# Mutations at a Helical Interface: A Minibinder Against a MarR Family Regulator

The surface covered by this binder is a mostly greasy groove between helices of the target, a DNA-binding MarR family transcriptional regulator from Pseudonocardiaceae. Leucines, methionines and a phenylalanine line it, a polar loop borders it, and charged side chains stand around its rim. The sequence shown may be one domain of the whole protein.

Target sequence: MRDAEKGQLVDRVVHAQRRLQRHVASTHSNPLLQVNLTMQQLKVLLMLSMGGSLSGQELTRGLGVGSATVTGLVDRLVNQGLVLRREDPHDRRVRLVEPTEAGRALVAELEAAGTEHFRGLLATLDAEDLLALERIVNRLTAAATAGSSTACG

Starting binder sequence: MTLKEIKAYLVKAYFTGLVAGPEAFRYMIRKLKKRLEKLREEGTFSEEEFKEIDEDVEFFIRLYEEKAAQ

In silico complex, binder last:
């Protein structure tokens, strides 16, 4: 196969992948409607899932709201069993906020709901196509890993 | 479109982007921003409500970039 013909075929695959991405983006279920949280409460949980534990000052800075507002948000999340406060072992004047197991499970559930539609699309394929797709994806993953390992530039 | 629906769409964009990749996230954010431009011209929400929406959009863009970097 000539290099120009292969390049054109690669471009077609890239465009097809982008069309699929846009379809998935347009047909998702609505995760915020699945939880009984305000937007600001959800933001706190998402920040904590990223950072593990954060001080009130870090939350204030990340949310762009006042410290009294952060205190109220954290109080509500503590009362719901989704976060807890603990003392920073390096500075006892600092109180850290971190997610509970229930808080981590809630974020994980929201992330899993994001994959549900894509799983449904895959389920429309027969076994032959699914096996072929798996082989192709594994080849691409191996190529990406090999390039990173060799650092060929 | 209600304020609640806009916020729900934004959260959906974040989680969709975690699964489908950064191009999907950017596409959904661009689509939302275009919709917000039209809503501003129509005067659908107060200035305070639009400021709140803008802050939410910037928060999720920053959060997505941080998550994607992990």
């Amino acid at each position: 196969m000539r290099d120009a013909e292969k390049g054109q075929l690669v471009d077609r695959v890239v465009h097809a992948q982008r069309r699929l991405q846009r379809h998935v983006a347009s047909t998702h279920s609505n995760p915020l409607l699945q939880v009984n949280l305000t937007m600001q409460q959800l933001k706190v949980l998402l920040m904590l899932s990223m950072g593990g534990s954060l001080s009130g000052q870090e939350l204030t800075r990340g949310l762009g709201v006042g410290s009294a507002t952060v205190t109220g948000l954290v109080d509500r999340l503590v009362n719901q069993g989704l976060v807890l406060r603990r003392e920073d072992p390096h500075d006892r004047r600092v109180r850290l906020v971190e997610p509970t197991e229930a808080g981590r499970a809630l974020v994980a559930e929201l992330e899993a709901a994001g994959t549900e539609h894509f799983r449904g699309l895959l389920a429309t394929l027969d076994a032959e196509d699914l096996l072929a797709l798996e082989r192709i994806v594994n080849r691409l993953t191996a190529a990406a890993t090999a390039g990173s390992s060799t650092a060929c530039g | 479109m209600t304020l609640k629906e806009i916020k729900a769409y934004l959260v959906k964009a974040y989680f969709t982007g975690l699964v489908a990749g950064p191009e999907a996230f950017r596409y959904m954010i661009r689509k939302l921003k275009k919709r917000l431009e039209k809503l501003r011209e129509e005067g659908t929400f107060s200035e305070e409500e639009f400021k709140e929406i803008d802050e939410d959009v910037e928060f999720f863009i920053r959060l997505y970039e941080e998550k994607a970097a992990q």

The binder is a minibinder of 70 residues folded into three helices. In the starting design, helix 1 ran along the groove: A8 and V11 met target L32, F15 reached target L110 and E111, and V19 lay against target G114 and T115. Helix 2 placed E23 in a salt bridge with target R18. Helix 3 set F59 and F60 against target K43 and its nonpolar neighbors, D56 in a salt bridge with K43, and L63 on target L46 and M50.

Every call on binding below rests on a computed estimate of the interface, and the structures are models too; nothing was measured. Each trial altered the best design so far, called the parent, and a variant predicted to be better became the next parent.

**Trial 1.** Under V19R/F59Q, the interface with the target was predicted to become much weaker. V19, on helix 1, had rested on target G114 and T115, and F59, on helix 3, on target K43 and M47. Neither replacement could be placed reliably in the model. Putting a charged and a polar side chain where two nonpolar ones had been probably cost packing, though the pair cannot be separated. The parent stayed.

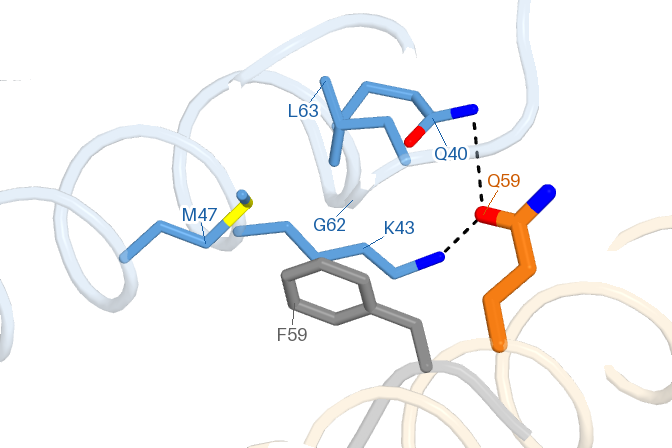
Close-up of F59Q, with the old side chain in gray, the new one in orange and target residues, including K43 and M47, in blue. Throughout, dashed lines are the polar contacts of just the one model drawn; the text follows the consensus of the predictions, so the two can differ.

**Trial 2.** Against the parent, A8S/V11M was predicted to lose on binding. Both positions are on helix 1. A8 had packed against target L32, which S8 hardly met; V11 had touched target L32, M39 and L42, and M11 kept only the two leucines. New contacts from K12, A20 and E23 did not offset this in the prediction. Serine's polarity may suit L32 poorly, but the share of each mutation is unknown. The parent was kept.

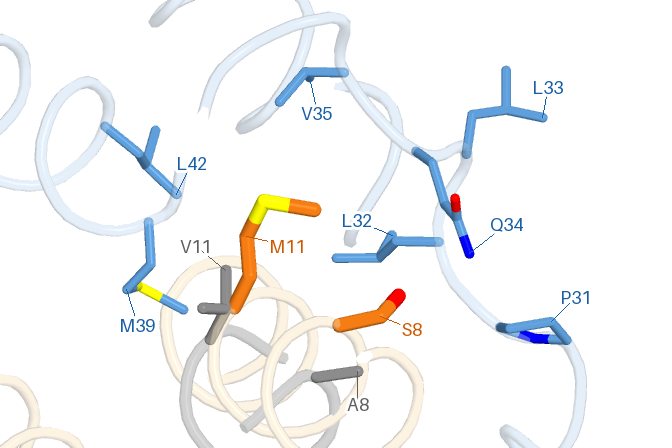
Close-up of V11M and A8S beside target L32, M39 and L42.

**Trial 3.** Following F60L/K67M, the binder was expected to bind the target about as tightly as the parent. On helix 3, F60 had covered target M39, K43 and L46, while L60 held only M39. M67 still lay on target M50, as K67 had. Elsewhere, K7 gained a side-chain hydrogen bond to the backbone of target L37, while V11 lost M39 and L42. Leucine is smaller than phenylalanine but still nonpolar, which may be why the change was tolerated. The parent did not change.

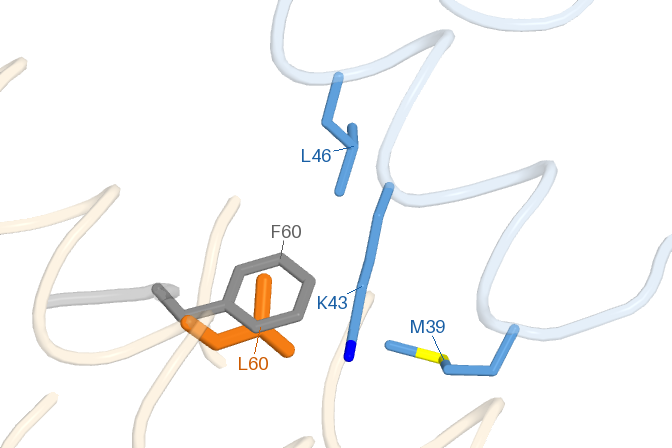
Close-up of F60L with target M39, K43 and L46.

**Trial 4.** F15L/L63E was probably a much worse binder, by prediction. F15, on helix 1, had touched target P31, L110 and E111; L15 kept the last two. L63, on helix 3, had packed against target L46 and M50, but E63 made only slight contact with M47 and M50. K4 and K12 picked up hydrogen bonds to the target's L33 backbone and T27, without rescuing the prediction. A charged glutamate is a poor match for methionines and leucine, yet the loss of the aromatic ring may have mattered as well. The parent stayed in place.

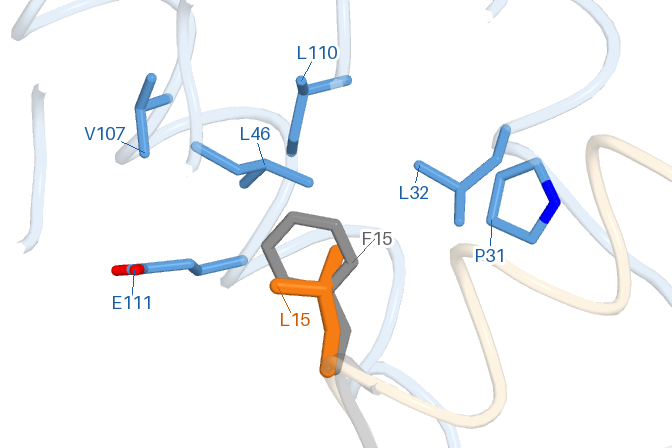
Close-up of F15L with target P31, L110 and E111.

**Trial 5.** The A20V/F59W variant was predicted to bind the target more avidly than the parent. At the end of helix 1, A20 had offered only a backbone hydrogen bond to target Q21; V20 gave that up and packed against target Q21, V24 and F118. On helix 3, W59 kept the contacts of F59 with target K43 and M47 and added a side-chain hydrogen bond to the backbone of G62. Larger nonpolar surface at both sites probably helped, in proportions the pair cannot reveal. This variant became the parent.

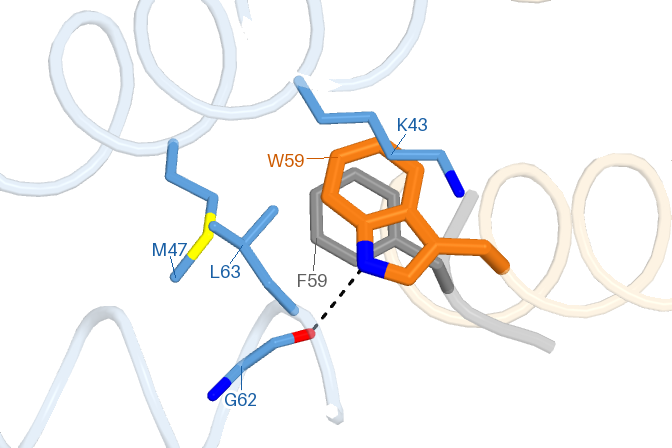
Close-up of F59W with target K43, M47 and G62.

**Trial 6.** The call for M28I was flat: predicted binding was about the same as the parent's. M28, on helix 2, had packed against target A25, and I28 did likewise. E23 gained a salt bridge with target R18, and the binder's R30 no longer sat close to the like-charged R22 of the target. Exchanging one nonpolar side chain for another probably changed little at this small contact. The parent was retained.

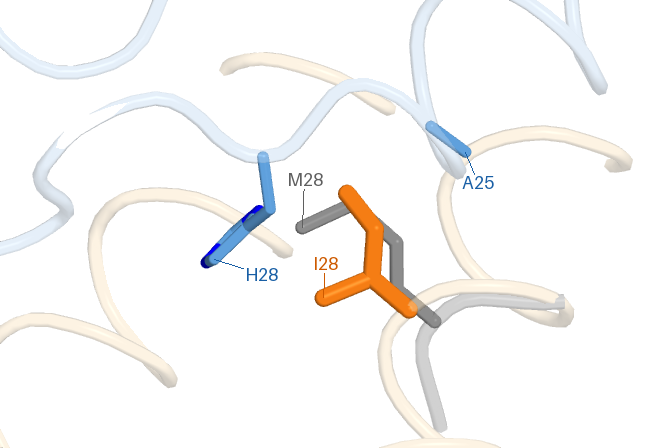
Close-up of M28I with target A25 and H28.

**Trial 7.** Under K12L/F15R, the interface was predicted to become much weaker. Both residues are on helix 1. K12 had lain against target G114, and L12 moved to N30. F15 had by now packed on target L46, L110 and E111; R15 lost L46. T16 also lost its side-chain hydrogen bond to the G114 backbone, and V19 and V20 both lost F118. A charged side chain is likely a poor substitute for an aromatic ring beside leucines, though K12L may have contributed. The parent went forward unchanged.

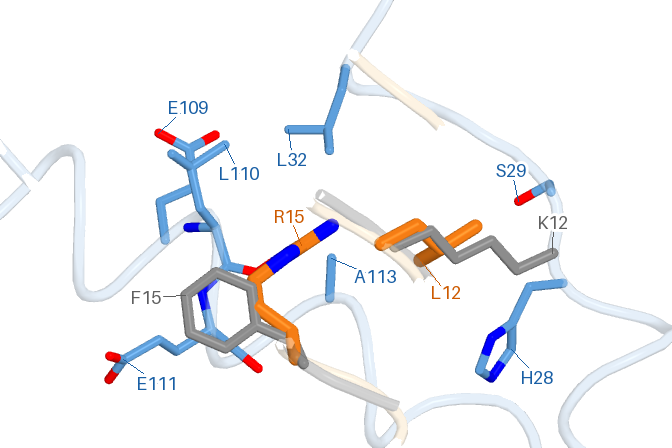
Close-up of F15R and K12L with target H28, L110 and E111.

**Trial 8.** Against the parent, K12R was predicted to tie on binding. On helix 1, R12 kept the contact of K12 with target G114 and added one with target N30. The positive charge was preserved, which may explain why so little changed. The parent remained.

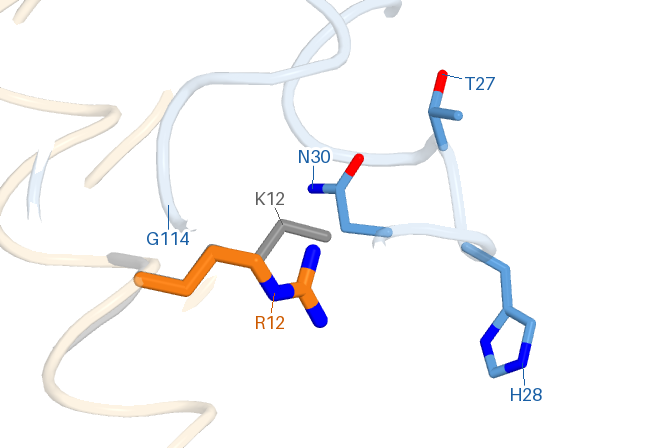
Close-up of K12R with target H28, N30 and G114.

**Trial 9.** Following G21L/E66A, the binder was expected to bind the target far less tightly. G21 lies in the loop after helix 1 and had only grazed target Q21; L21 grazed Q17 and Q21. E66, on helix 3, had a marginal contact with target M50, and so did A66. The visible losses were elsewhere on helix 1: K7 lost its hydrogen bond to the L37 backbone and its packing on L42, and K12 lost G114. The contacts at the two mutated sites do not explain so large a drop. The parent held its place.

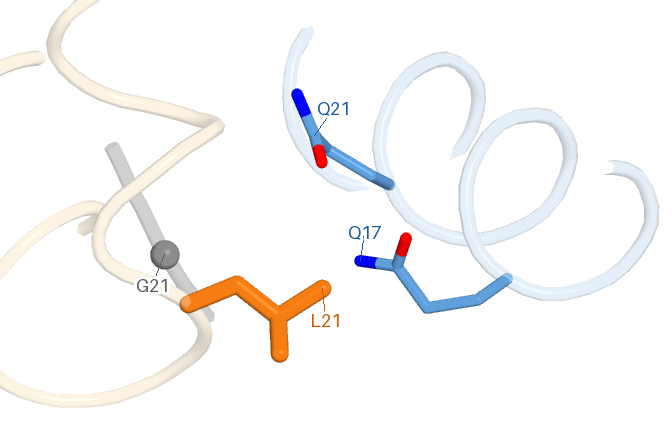
Close-up of G21L with target Q17 and Q21.

**Trial 10.** F15N was probably a much worse binder, by prediction. This single mutation on helix 1 left N15 against target E111 alone, where F15 had also covered L46 and L110. V19 lost target F118 as well, while K4 gained a hydrogen bond to the L33 backbone. A small polar side chain probably cannot replace a large aromatic one beside those leucines. The parent was carried on.

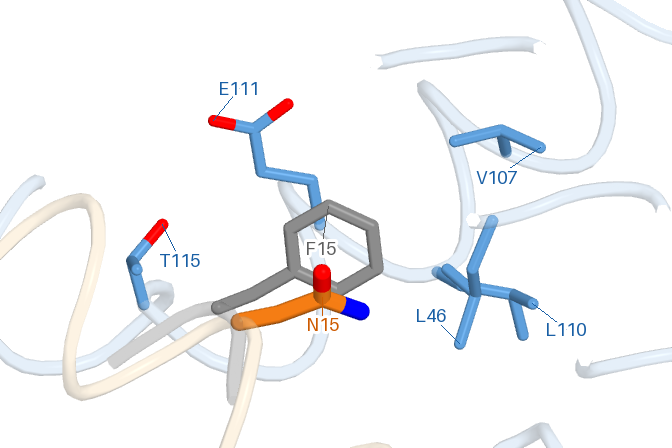
Close-up of F15N with target L46, L110 and E111.

**Trial 11.** The V19R variant was predicted to bind the target less avidly than the parent. On helix 1, V19 had packed against target E111, T115 and F118, and R19 kept only T115. E23 also lost its salt bridge with target R22, while K4 and A8 gained hydrogen bonds to the loop. Arginine's charge is likely a poor fit beside F118. The parent was unaltered.

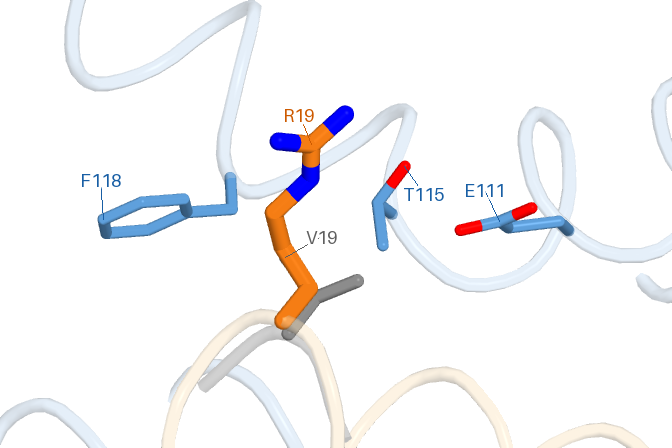
Close-up of V19R with target E111, T115 and F118.

**Trial 12.** The call for L10I/K67F was flat, with predicted binding close to the parent's. L10, on helix 1, had only brushed target M39, and I10 had no steady contact at all. K67, near the end of helix 3, had packed on target M50, which F67 scarcely met. K4 and A8 gained contacts with the target loop while K7 and T16 lost hydrogen bonds. With so little contact at position 10, there was probably little to lose there. The parent stood.

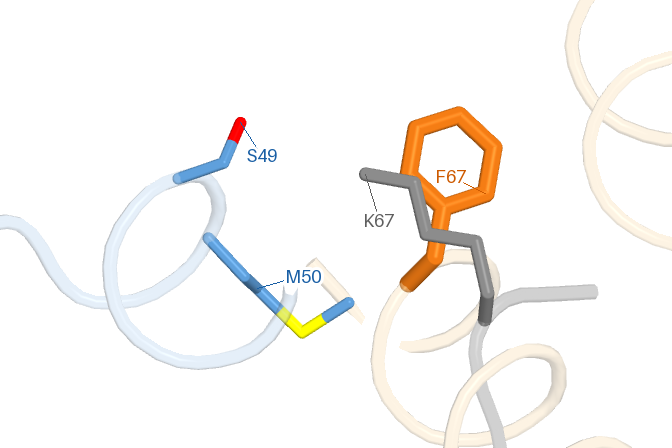
Close-up of K67F with target S49 and M50.

**Trial 13.** Under K7Y/L63N, the interface was predicted to become weaker. On helix 1, K7 had bonded through its side chain to the backbone of target L37 and packed on M39 and L42; Y7 kept only M39. On helix 3, L63 had packed on target L46 and M50, while N63 made just a glancing contact with M47 and M50. Asparagine's polarity probably suits that nonpolar patch poorly, but the two losses came together. The parent persisted.

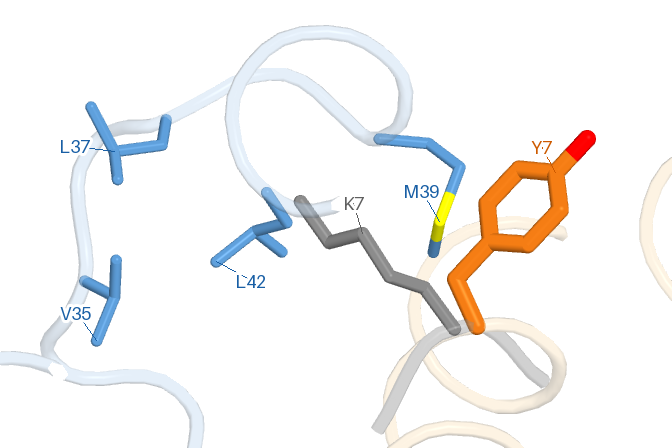
Close-up of K7Y with target L37, M39 and L42.

**Trial 14.** Against the parent, V20W was predicted to lose heavily on binding. At the end of helix 1, V20 had packed on target Q21, V24 and F118. W20 touched target L20, V24 and F118, and formed a backbone hydrogen bond to Q21 and a side-chain one to the G114 backbone. Yet K7 lost target L37 and L42, and K12 lost G114. Tryptophan's bulk may have disturbed the rest of helix 1, since the local contacts alone do not explain the result. The parent endured.

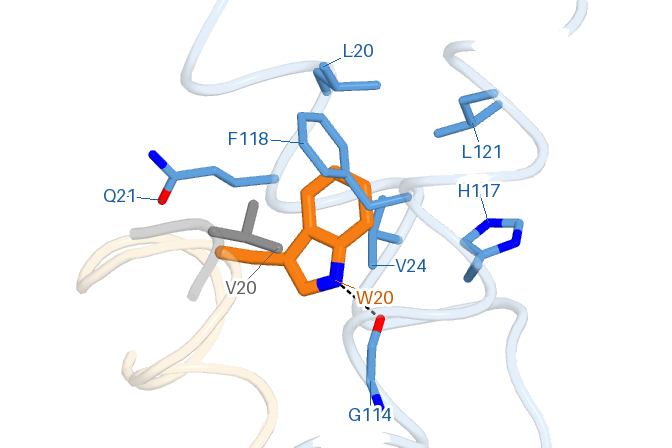
Close-up of V20W with target L20, Q21, V24, G114 and F118.

**Trial 15.** Following E23Y/K31R, the binder was expected to bind the target more tightly. On helix 2, Y23 kept the backbone hydrogen bond and packing of E23 at target Q21, and traded its salt bridge with R22 for packing on that residue. K31 had hardly touched target S26, whereas R31 formed a side-chain hydrogen bond to the backbone of A25. Tyrosine's aromatic surface may suit the arginine, but K31R could share the credit. This variant became the parent.

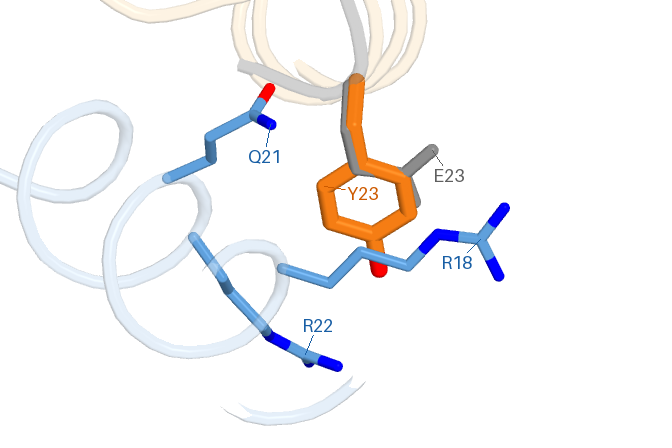
Close-up of E23Y with target R18, Q21 and R22.

**Trial 16.** V11L was probably a better binder, by prediction. On helix 1, V11 had packed on target L32, and L11 packed on L42 instead. Y23 also reached target R18, while T16 lost its hydrogen bond to the G114 backbone. Leucine is larger than valine and equally nonpolar, which may suit this leucine-lined stretch. This single mutation gave the new parent.

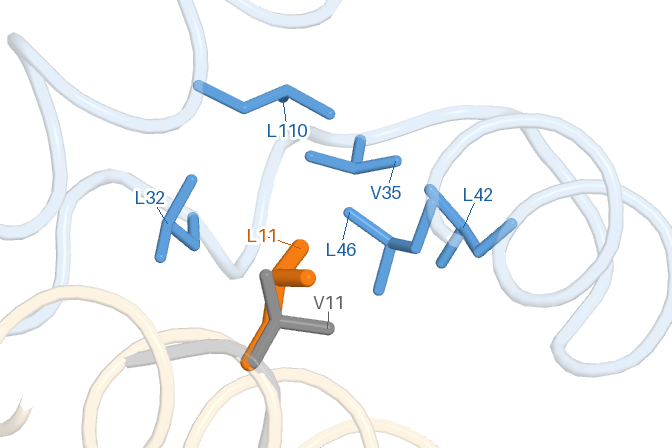
Close-up of V11L with target L32 and L42.

**Trial 17.** The Y9T/D56K variant was predicted to bind the target far less avidly than the parent. Y9, on helix 1, had only skimmed target N30; D56, on helix 3, had packed on target M39 and formed a salt bridge with K43. Neither new side chain could be positioned with confidence. A lysine facing K43 would set like charges together, a plausible cause that the pairing with Y9T leaves unproven. The parent was left as it was.

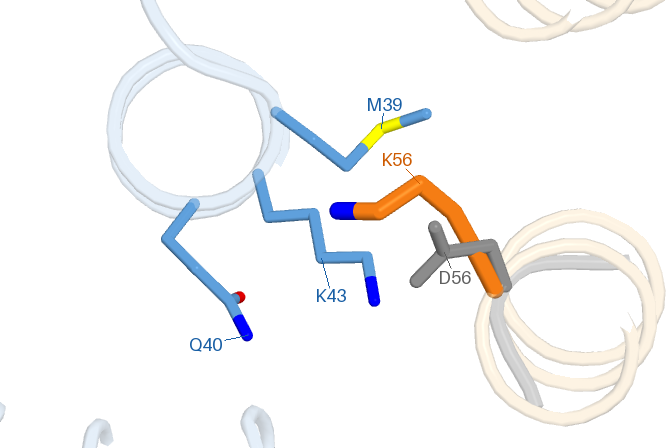
Close-up of D56K, with the variant laid onto the earlier design's pose, beside target M39 and K43.

The best design overall was therefore the V11L variant of trial 16, which also carried A20V, F59W, E23Y and K31R. Its binding was predicted to be far stronger than the starting design's.

Final binder sequence: MTLKEIKAYLLKAYFTGLVVGPYAFRYMIRRLKKRLEKLREEGTFSEEEFKEIDEDVEWFIRLYEEKAAQ

In its model, F15 packs on target L46, V107, L110 and E111, Y23 on R18, Q21 and R22, and W59 on K43 and M47 while hydrogen bonding to the G62 backbone.

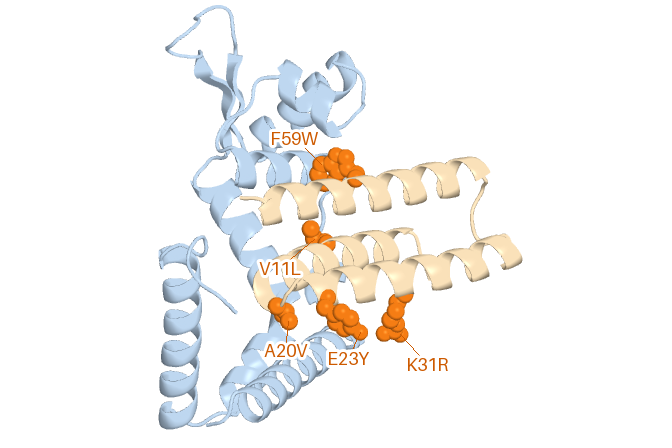
The whole final complex, with the target in pale blue, the binder in pale orange and the side chains that differ from the start as orange spheres.

What this target wants, as far as the predictions favor anything, is a nonpolar helix 1 in its groove. Position 15 calls for a large aromatic: asparagine alone was heavily disfavored, and leucine and arginine fell in pairs. Position 19 should stay nonpolar, since arginine alone weakened predicted binding. Position 11 favors leucine. Position 20 seems to suit valine, but not the bulk of tryptophan. Position 12 accepts either lysine or arginine.

On helix 3, an aromatic at 59, a nonpolar residue at 63 and an acid facing target K43 from position 56 all look favorable, though those signals came from paired mutations. Tyrosine at 23 carries the same doubt. Positions 28, 60 and 67 appear more forgiving. The main things to avoid are charged or polar side chains against the target's leucines, methionines and F118, and probably a positive charge near K43. The G21L/E66A pair is also best avoided, although its contacts do not show why.